# An antibody Fv against a PAS domain-containing protein

The starting design was a 220-residue antibody Fv modelled against a PAS domain-containing protein from an Anaerolineae bacterium. All structures and binding effects described here were computed, and none has been checked by experiment.

Target sequence: MTHKADLLTSFFDNADAVMYMKDGQGHFIMVNRRAAELAGLSQEELVGKTSYDLVPKDEADRVSAVDQKVRETRAPLNFKDKLTLPSGEVTLLDHKFPVSIDGYPNAIGGIAIVISE

Starting design: VH: EVQLQESGPSLVKPSQTLSLTCSVTGDTEKVMRLSWIRKFPGNKLEYMGYILYSGSTLYHPSLKSRISITRDTSKNQYYLQLNSVTTEDTATYYCASGELKVWGAGTTVTVSS VL: DIVLTQSPATLSVTPGDSVSLSCRASQSVDYFLHWYQQKSHESPRLLIKYASTLLSGIPSRFSGSGSGTDFTLSINSVETEDFGMYFCQQSDKAPATFGGGTKLEIK

Co-folded model of the target and the binder:
């Protein structure tokens, strides 16, 4: 059990893709190292933040609307978006999906690939 | 591109409040985090804190009781306020944007009676 | 606070020499380690981010390596414009901290 958790953590943190989970109110619960790098914050600092902390309001509104659609439909979706992050502008291909996890109703997860910066 | 320039007094008396301004020009809409860093005599650098686009701040724990970082987005200006200064606050103060890629030229502040 | 210890404090070299500057962290900072150059009367200049990523416009003679607690900035064939102060900085654990610097000076 402990060894498997270590393997999963290593996989999560060494992936070249952005990976994250958000609670039902849009707070980051978990972010990998690539997500932190892209956000320009440490993993520790990024947990508890929302899109409104990282990107302009109109971009955050767009991200929140997509997150909400995933919650309402309970189905994954893909979207391509250009975001203005503390680290710079990036274009992401983001795959968002619902997550069932105790203590976090309406949680969602995401995996995103940087396709230009 | 983004340009940053610090401004404010070069001399402040002990116990007073140090107030500095960082003026941002160029692609001002791309400043998602603005940080303040200072360099003491002897080449020691200290990361003082930042303000995010949302207005959320993080401060160095040793400064948390005395520091305030704020902004006025309509003027593209960011502000550092450091209360109750001592001679130990004598330093060159910088603002920086992004992942500390873009820096202002710095402004030297001496705290002396 | 995570303490970054840079060594040596001063490094005297002749142009054309190759050098390595060390940065050691008091606890792991993973790859969240960055390198800056600061010349006299100038602002710090970011050279390398995330241990090994060279910023656009920085000469390829600069490179970075390491992870965890031990990091190295290497300069292959030092040029006269390279003399100055070099600082490492970690962004893995708040508050972000800087090393004490290495002065690279002409022999």
């Amino acid at each position: 059990m402990t060894h498997k958790a270590d393997l999963l953590t290593s996989f999560f943190d060494n992936a070249d893709a952005v990976m994250y989970m958000k609670d039902g109110q849009g707070h980051f619960i978990m972010v990998n190292r690539r997500a932190a790098e892209l956000a320009g914050l440490s993993q520790e600092e990024l947990v508890g933040k929302t899109s409104y902390d990282l990107v302009p309001k109109d971009e955050a509104d767009r991200v929140s609307a997509v997150d909400q659609k995933v919650r309402e439909t309970r189905a994954p979706l893909n979207f391509k978006d250009k975001l203005t992050l503390p680290s710079g502008e990036v274009t992401l291909l983001d795959h968002k999906f619902p997550v069932s996890i105790d203590g976090y109703p309406n949680a969602i997860g995401g995996i995103a690939i940087v396709i230009s910066e | 591109e983004v340009q940053l320039q610090e401004s404010g007094p070069s001399l402040v008396k002990p116990s007073q409040t140090l107030s500095l301004t960082c003026s941002v020009t160029g692609d001002t809409e791309k400043v998602m985090r603005l940080s303040w860093i200072r360099k003491f005599p002897g080449n020691k650098l200290e990361y003082m804190g930042y303000i995010l686009y949302s207005g959320s701040t993080l401060y160095h724990p040793s400064l948390k009781s005395r520091i305030s970082i704020t902004r006025d987005t309509s003027k593209n200006q960011y502000y550092l306020q450091l209360n109750s200064v001592t001679t130990e606050d004598t330093a060159t103060y910088y603002c920086a944007s992004g992942e500390l890629k873009v820096w202002g030229a710095g402004t030297t502040v001496t705290v002396s009676s | 606070d995570i303490v970054l210890t840079q060594s040596p404090a001063t490094l005297s070299v002749t142009p054309g020499d190759s050098v390595s500057l060390s940065c050691r962290a008091s606890q792991s900072v993973d790859y969240f380690l960055h390198w800056y150059q600061q010349k006299s009367h100038e602002s710090p200049r970011l050279l390398i981010k995330y241990a090994s990523t060279l910023l656009s416009g920085i000469p390829s003679r600069f490179s970075g390596s390491g992870s965890g607690t031990d990091f190295t900035l290497s300069i292959n064939s030092v040029e006269t414009e390279d003399f100055g102060m070099y600082f490492c900085q970690q962004s893995d654990k708040a508050p972000a901290t800087f090393g004490g610097g290495t002065k690279l000076e002409i022999k």

Residues are numbered sequentially along each chain, without an antibody numbering scheme.

VH covered a stretch of the target's short helices, loops and strands. In CDR-H1, Lys30 formed a salt bridge with target Glu89, Met32 lay across target Val55, Pro56, Thr84, Leu85 and Pro86, and Arg33 hydrogen-bonded to the backbone of target Gly40. In CDR-H2, Tyr50 and Ser54 hydrogen-bonded to target Glu45 and Asp53, respectively. VL sat against the helix carrying target Arg33, Ala36 and Glu37, using Asp30, Tyr31, Phe32 and Tyr50.

Each round was built on, and compared with, the best design so far, called the reference.

## Round 1: VH Lys30 and VL Tyr50

With glutamine in place of VH Lys30 and asparagine in place of VL Tyr50, the modelled interface deteriorated sharply. Neutral Gln30 lost the salt bridge to target Glu89 and found no lasting contact, while VH Met32 came away from target Thr84 and Leu85. Asn50 still hydrogen-bonded to target Glu37, though the tyrosine's bond to its backbone was gone. The missing charge pair was a plausible cause, but the two mutations could not be separated. The starting design remained the reference.

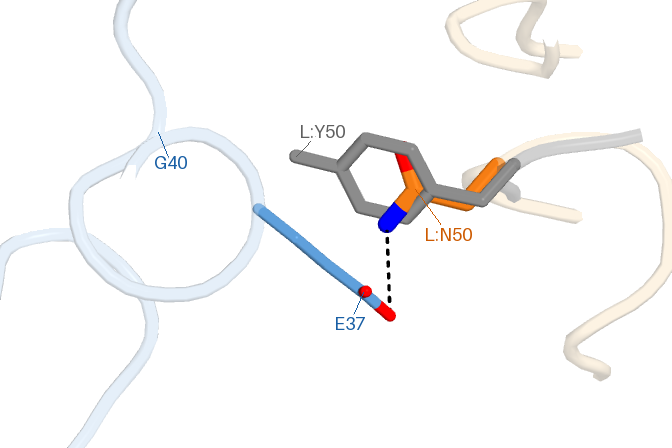
Asparagine (orange) in place of VL Tyr50 (grey), with target Glu37 and Gly40 in blue. Only one of the repeated predictions is pictured each time, with dashes for its possible hydrogen bonds; the description keeps to bonds found in a majority of the models.

## Round 2: VL Lys93

Leucine in place of VL Lys93, in CDR-L3, had a strongly negative predicted effect. Both side chains only grazed target Glu44, so the contacts did not explain the result. A positive charge may have been useful near the acidic Glu44 and Glu45 of that target helix, even without a steady salt bridge. Lysine was retained.

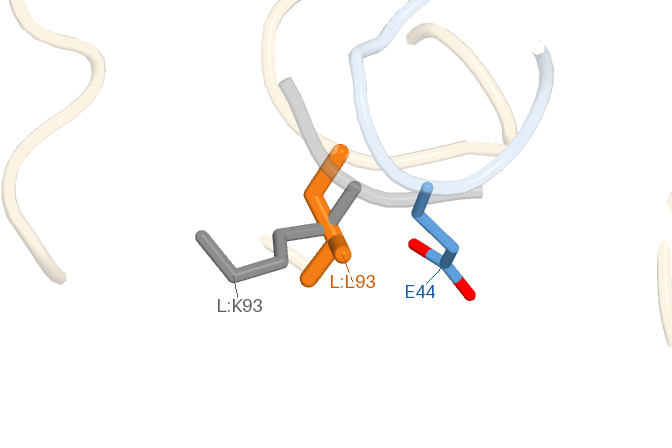
Leucine in place of VL Lys93, with target Glu44.

## Round 3: VH Ser54

Putting tyrosine in place of VH Ser54 made the modelled interface deteriorate badly. The serine had rested against target Asp53 and hydrogen-bonded to it, whereas the variant could not be placed on the target with confidence. Tyrosine also has a hydroxyl, but carries it at the end of a large ring, which probably could not fit this close approach. The mutation was dropped.

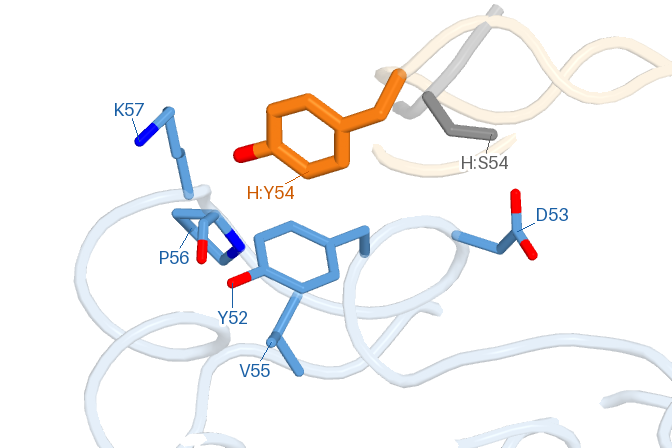
Tyrosine in place of VH Ser54, with target Tyr52, Asp53, Val55, Pro56 and Lys57.

## Round 4: VH Leu52

The predicted effect of tyrosine in place of VH Leu52 was also strongly negative. Leucine had lain against target Lys49, whose long aliphatic stem can support a nonpolar neighbour. With tyrosine, no reliable binding arrangement emerged, so there were no new contacts to interpret. The ring may have been a poor match for the space leucine occupied, and the reference was unchanged.

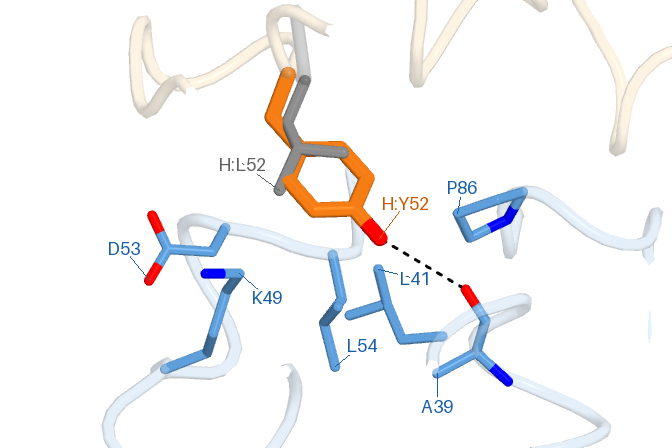
Tyrosine in place of VH Leu52, with target residues including Leu41, Lys49, Asp53 and Leu54.

## Round 5: VH Gly98

Histidine in place of VH Gly98, in CDR-H3, left the modelled interface about as good as before. Like the glycine, it only brushed target Pro86, although elsewhere VL Phe32 gained contact with target Glu37. The position apparently had room for a side chain, but this one found little to do there. Glycine stayed.

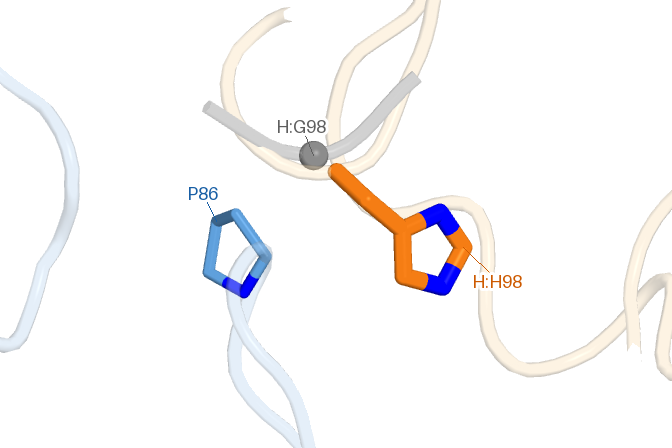
Histidine in place of VH Gly98, with target Pro86.

## Round 6: VH Tyr53

With histidine in place of VH Tyr53, the modelled interface improved. Tyrosine had leaned on target Pro56, while histidine made only light contact with target Tyr52, Asp53, Val55, Pro56 and Lys57. These contacts alone did not account for the gain. A smaller ring able to donate or accept hydrogen bonds may have suited the backbone groups around this short helix. The His53 variant became the reference.

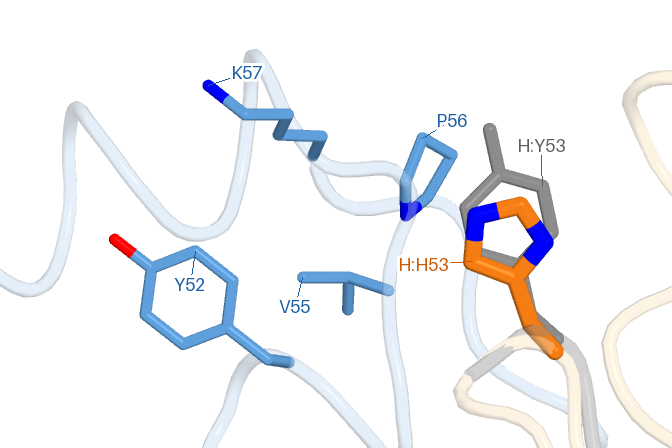
Histidine in place of VH Tyr53, with target Tyr52, Val55, Pro56 and Lys57.

## Round 7: VH Met32

Glycine in place of VH Met32 had a negative predicted effect. In the reference, methionine touched target Val55, Pro56 and Pro86, and glycine held none of these contacts. VH His53 settled against target Leu54, Val55 and Pro56, but this evidently did not compensate. Removing the side chain probably left a nonpolar patch unfilled, and methionine was kept.

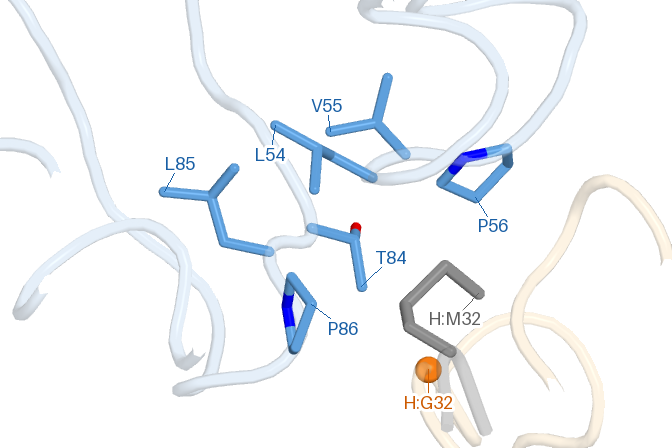
Glycine in place of VH Met32, with target Leu54 to Pro56 and Thr84 to Pro86.

## Round 8: VH Gly98 and VL Phe32

Glutamine in place of VH Gly98, together with tryptophan in place of VL Phe32, caused a large deterioration in the modelled interface. Gln98 stayed at the fringe of target Pro86. Phe32 had covered target Arg33 and Ala36, whereas Trp32 lay further along the helix, on Ala36 and Glu37. VL Tyr31 gained a hydrogen bond to target Arg33, but VL Asp30 lost its packing against that arginine, and VH Tyr50 lost its packing against target Glu45.

The larger ring may have disturbed how the Fv sat, although glutamine's share was unknown. Neither mutation was kept.

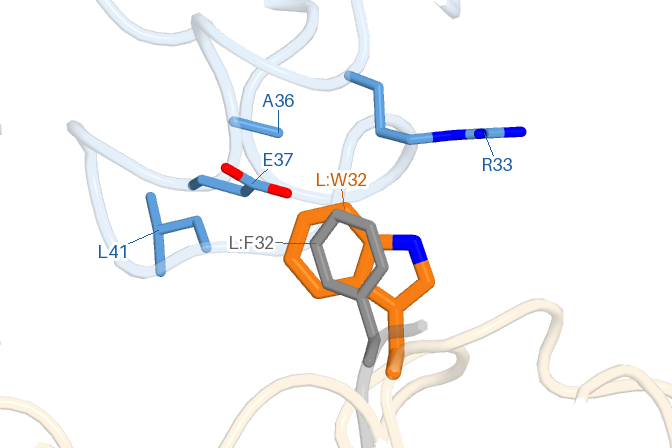
Tryptophan in place of VL Phe32, with target Arg33, Ala36, Glu37 and Leu41.

## Round 9: VH Ser54

For threonine in place of VH Ser54, the predicted effect was strongly negative. The complex could no longer be modelled confidently, leaving no evidence that the serine's hydrogen bond to target Asp53 survived. Threonine keeps the hydroxyl and adds only a methyl group, which suggested very little tolerance for extra bulk or branching here. Serine remained.

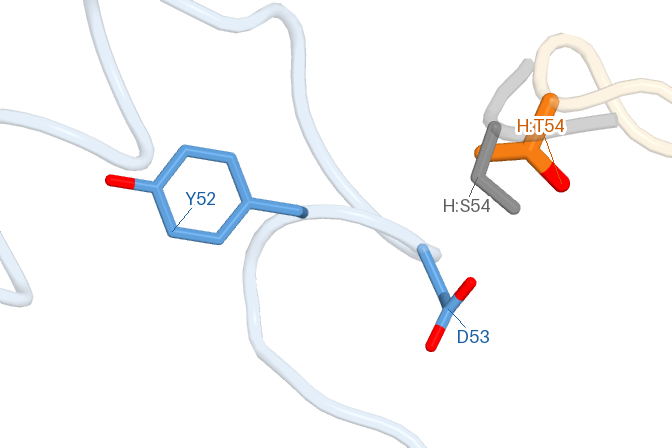
Threonine in place of VH Ser54, with target Tyr52 and Asp53.

## Round 10: VH Lys30

Arginine in place of VH Lys30 had an essentially neutral predicted effect. It preserved the salt bridge to target Glu89 but gave up the lysine's contact with target Thr84. Meanwhile, VH His53 gained hydrogen bonds to the backbone of target Tyr52 and Val55. Together with round 1, this was consistent with the positive charge mattering more than which residue supplied it. The reference kept lysine.

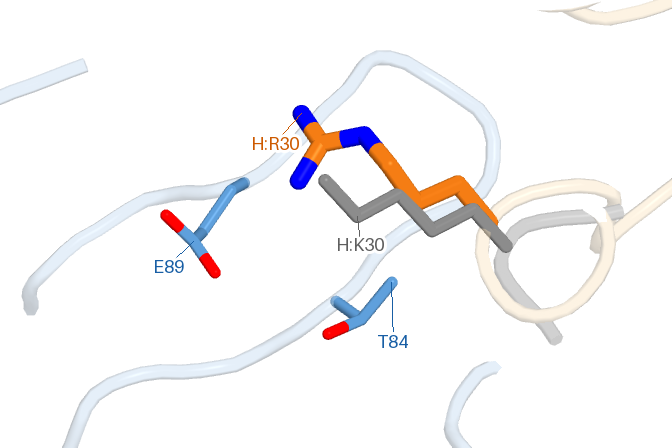
Arginine in place of VH Lys30, with target Thr84 and Glu89.

## Round 11: VH Arg33 and VL Phe32

The modelled interface deteriorated markedly with threonine in place of VH Arg33 and tyrosine in place of VL Phe32. Thr33 lost the hydrogen bond to the backbone of target Gly40 and scarcely reached target Pro86. Tyr32 kept only a light touch on target Arg33 and Ala36, and grazed Gln43. The backbone of VL Asp92 gained a hydrogen bond to target Ser42, but VL Tyr50 lost its bond to the backbone of target Glu37, and VL Asp30 no longer nestled against target Arg33.

The hold of VL on the helix seemed to have loosened, though either mutation could have been responsible. Both were discarded.

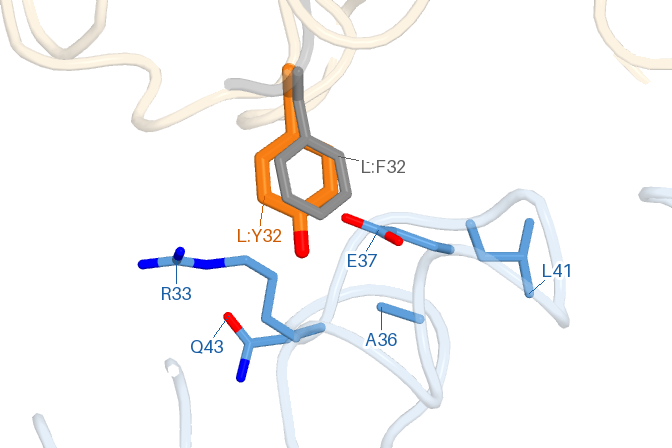
Tyrosine in place of VL Phe32, with target Arg33, Ala36, Glu37, Leu41 and Gln43.

## Round 12: VH Arg33

Leucine in place of VH Arg33 had a positive predicted effect. It exchanged the hydrogen bond to target Gly40 for nonpolar contact with target Pro86. VH Lys30 also drew against target Glu89, and VH His53 hydrogen-bonded to the backbone of target Tyr52 and Val55.

The arginine's bond was therefore dispensable in the model. Beside target Leu41 and Pro86, a hydrophobic side chain probably fitted better than a charged one, provided it reached the surface, as threonine had hardly done. Leu33 joined His53 in the reference.

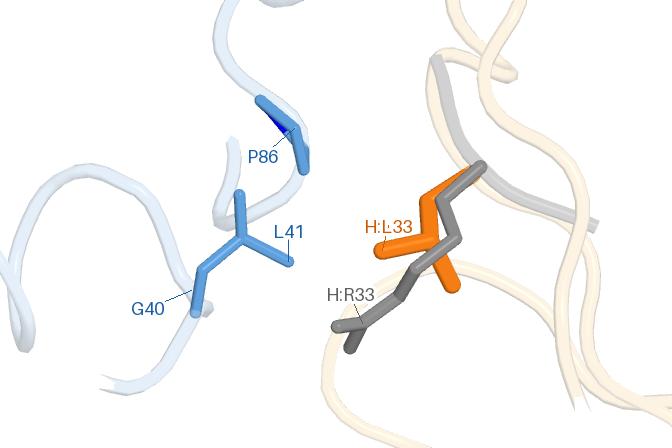
Leucine in place of VH Arg33, with target Gly40, Leu41 and Pro86.

## Round 13: VH Ser54

With asparagine in place of VH Ser54, the modelled interface deteriorated severely. An amide could in principle have replaced the serine's hydrogen bond to target Asp53, but the variant's position on the target was left uncertain. Tyrosine, threonine and asparagine are all hydrogen-bond donors, and all are larger than serine, so limited space was the simplest common explanation. Serine was again retained.

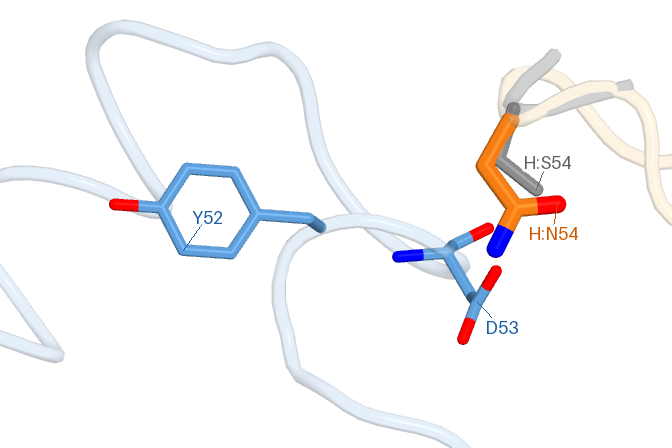
Asparagine in place of VH Ser54, laid onto the earlier design's pose, with target Tyr52 and Asp53.

## Round 14: VH Leu52

Proline in place of VH Leu52 had a large negative predicted effect. The leucine's contact with target Lys49 gave way to a model with no dependable placement of the Fv. Proline restricts the backbone and removes its amide hydrogen, so it may have distorted the loop presenting VH His53 and Ser54. Taken with the tyrosine result, this pointed to a position sensitive to shape, and leucine stayed.

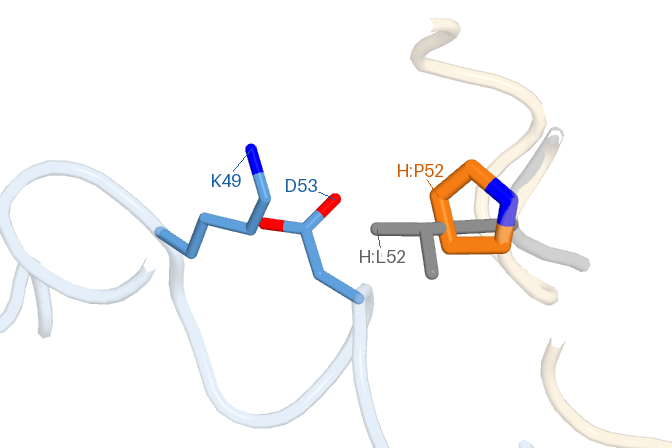
Proline in place of VH Leu52, with target Lys49 and Asp53.

## Round 15: VH Met32 and VH Glu99

Combining isoleucine in place of VH Met32 with alanine in place of VH Glu99 improved the modelled interface. Ile32 kept the methionine's contacts with target Pro56, Thr84, Leu85 and Pro86, and reached Leu54 instead of Val55. Ala99 touched target Ser87, as the glutamate had, and VH Leu33 gained contact with target Leu41.

The less flexible isoleucine may have filled the nonpolar patch more neatly, while alanine may have helped by removing a charge that had no salt-bridge partner on the target. Neither could be credited alone, and both entered the reference.

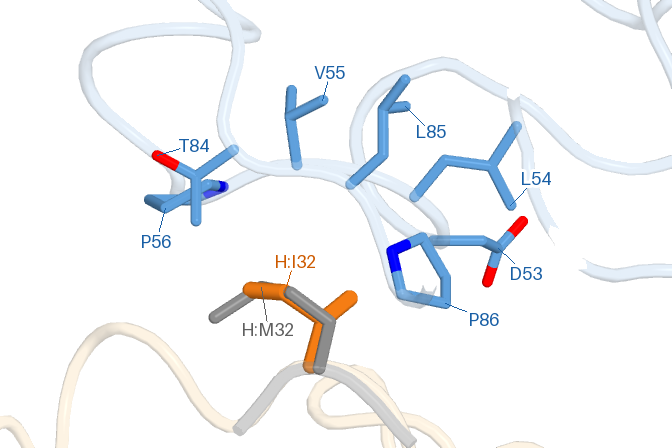
Isoleucine in place of VH Met32, with target Asp53 to Pro56 and Thr84 to Pro86.

## Round 16: VH Ile32 and VL Lys93

The predicted effect was strongly negative for tyrosine in place of VH Ile32 combined with arginine in place of VL Lys93. Tyr32 kept target Pro56 and Thr84 but lost Leu54, Leu85 and Pro86. Nearby, VH Lys30 lost both target Thr84 and its salt bridge to Glu89, and VH His53 lost its bond to the backbone of target Tyr52. Arg93, like lysine, only skimmed target Glu44.

The losses clustered around the tyrosine, suggesting an ill-fitting ring, but round 2 had shown that VL position 93 could matter without a visible change in contacts. Neither mutation was adopted.

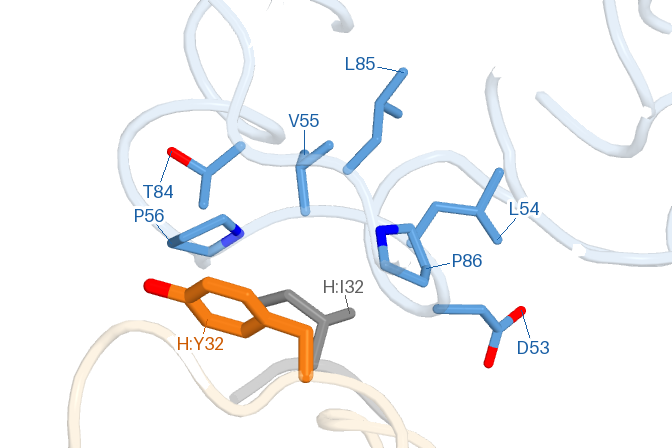
Tyrosine in place of VH Ile32, with target Asp53 to Pro56 and Thr84 to Pro86.

## Round 17: VH Tyr50 and VL Tyr31

With phenylalanine in place of both VH Tyr50 and VL Tyr31, the modelled interface deteriorated greatly. VH Phe50 still lay against target Leu41 and Glu45, and VL Phe31 against target Arg33 and Glu37. Without hydroxyls, however, they lost the hydrogen bonds to Glu45 and Glu37, respectively. Since the ring contacts survived, those bonds were the likely cost, though their separate contributions were unresolved. Both tyrosines were kept.

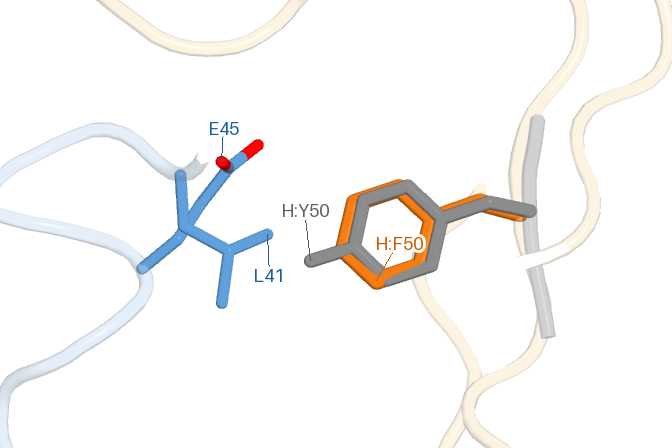
Phenylalanine in place of VH Tyr50, with target Leu41 and Glu45.

## The final design

The best design was the reference from round 15, with a confidently modelled interface and a large predicted improvement over the start. Its mutations were all in VH: isoleucine in place of Met32, leucine in place of Arg33, histidine in place of Tyr53 and alanine in place of Glu99.

Final design: VH: EVQLQESGPSLVKPSQTLSLTCSVTGDTEKVILLSWIRKFPGNKLEYMGYILHSGSTLYHPSLKSRISITRDTSKNQYYLQLNSVTTEDTATYYCASGALKVWGAGTTVTVSS VL: DIVLTQSPATLSVTPGDSVSLSCRASQSVDYFLHWYQQKSHESPRLLIKYASTLLSGIPSRFSGSGSGTDFTLSINSVETEDFGMYFCQQSDKAPATFGGGTKLEIK

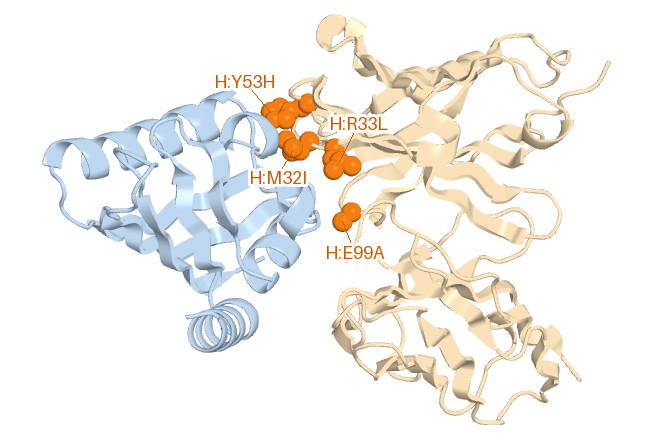
The final complex, with the target in pale blue, the Fv in pale orange and the side chains that differ from the start as orange spheres.

## What this target wants from a binder

The predictions favoured medium-sized aliphatic side chains against the target's nonpolar patch: isoleucine at VH 32, against Leu54, Pro56, Leu85 and Pro86, and leucine at VH 33, against Leu41 and Pro86. Alanine served at VH 99, beside target Ser87. In CDR-H2, they favoured leucine at 52 against target Lys49, and histidine at 53, within bonding reach of the backbone of target Tyr52 and Val55.

Around that patch, the favoured designs gave charged target residues a polar partner. Glu89 took lysine or arginine at VH 30, Asp53 took serine at VH 54, and Glu45 and Glu37 took the hydroxyls of VH Tyr50 and VL Tyr31. VL Asp30 paired with target Arg33, while VL Phe32 and Tyr50 lay along the same helix.

The clearest changes to avoid, by these predictions, were enlarging VH Ser54, putting tyrosine or proline at VH 52, removing the side chain at VH 32 and putting leucine at VL 93. With less certainty, because they were tested only in pairs, the models also disfavoured a neutral VH 30, tyrosine at VH 32, larger rings at VL 32 and the loss of the tyrosine hydroxyls facing the target's glutamates.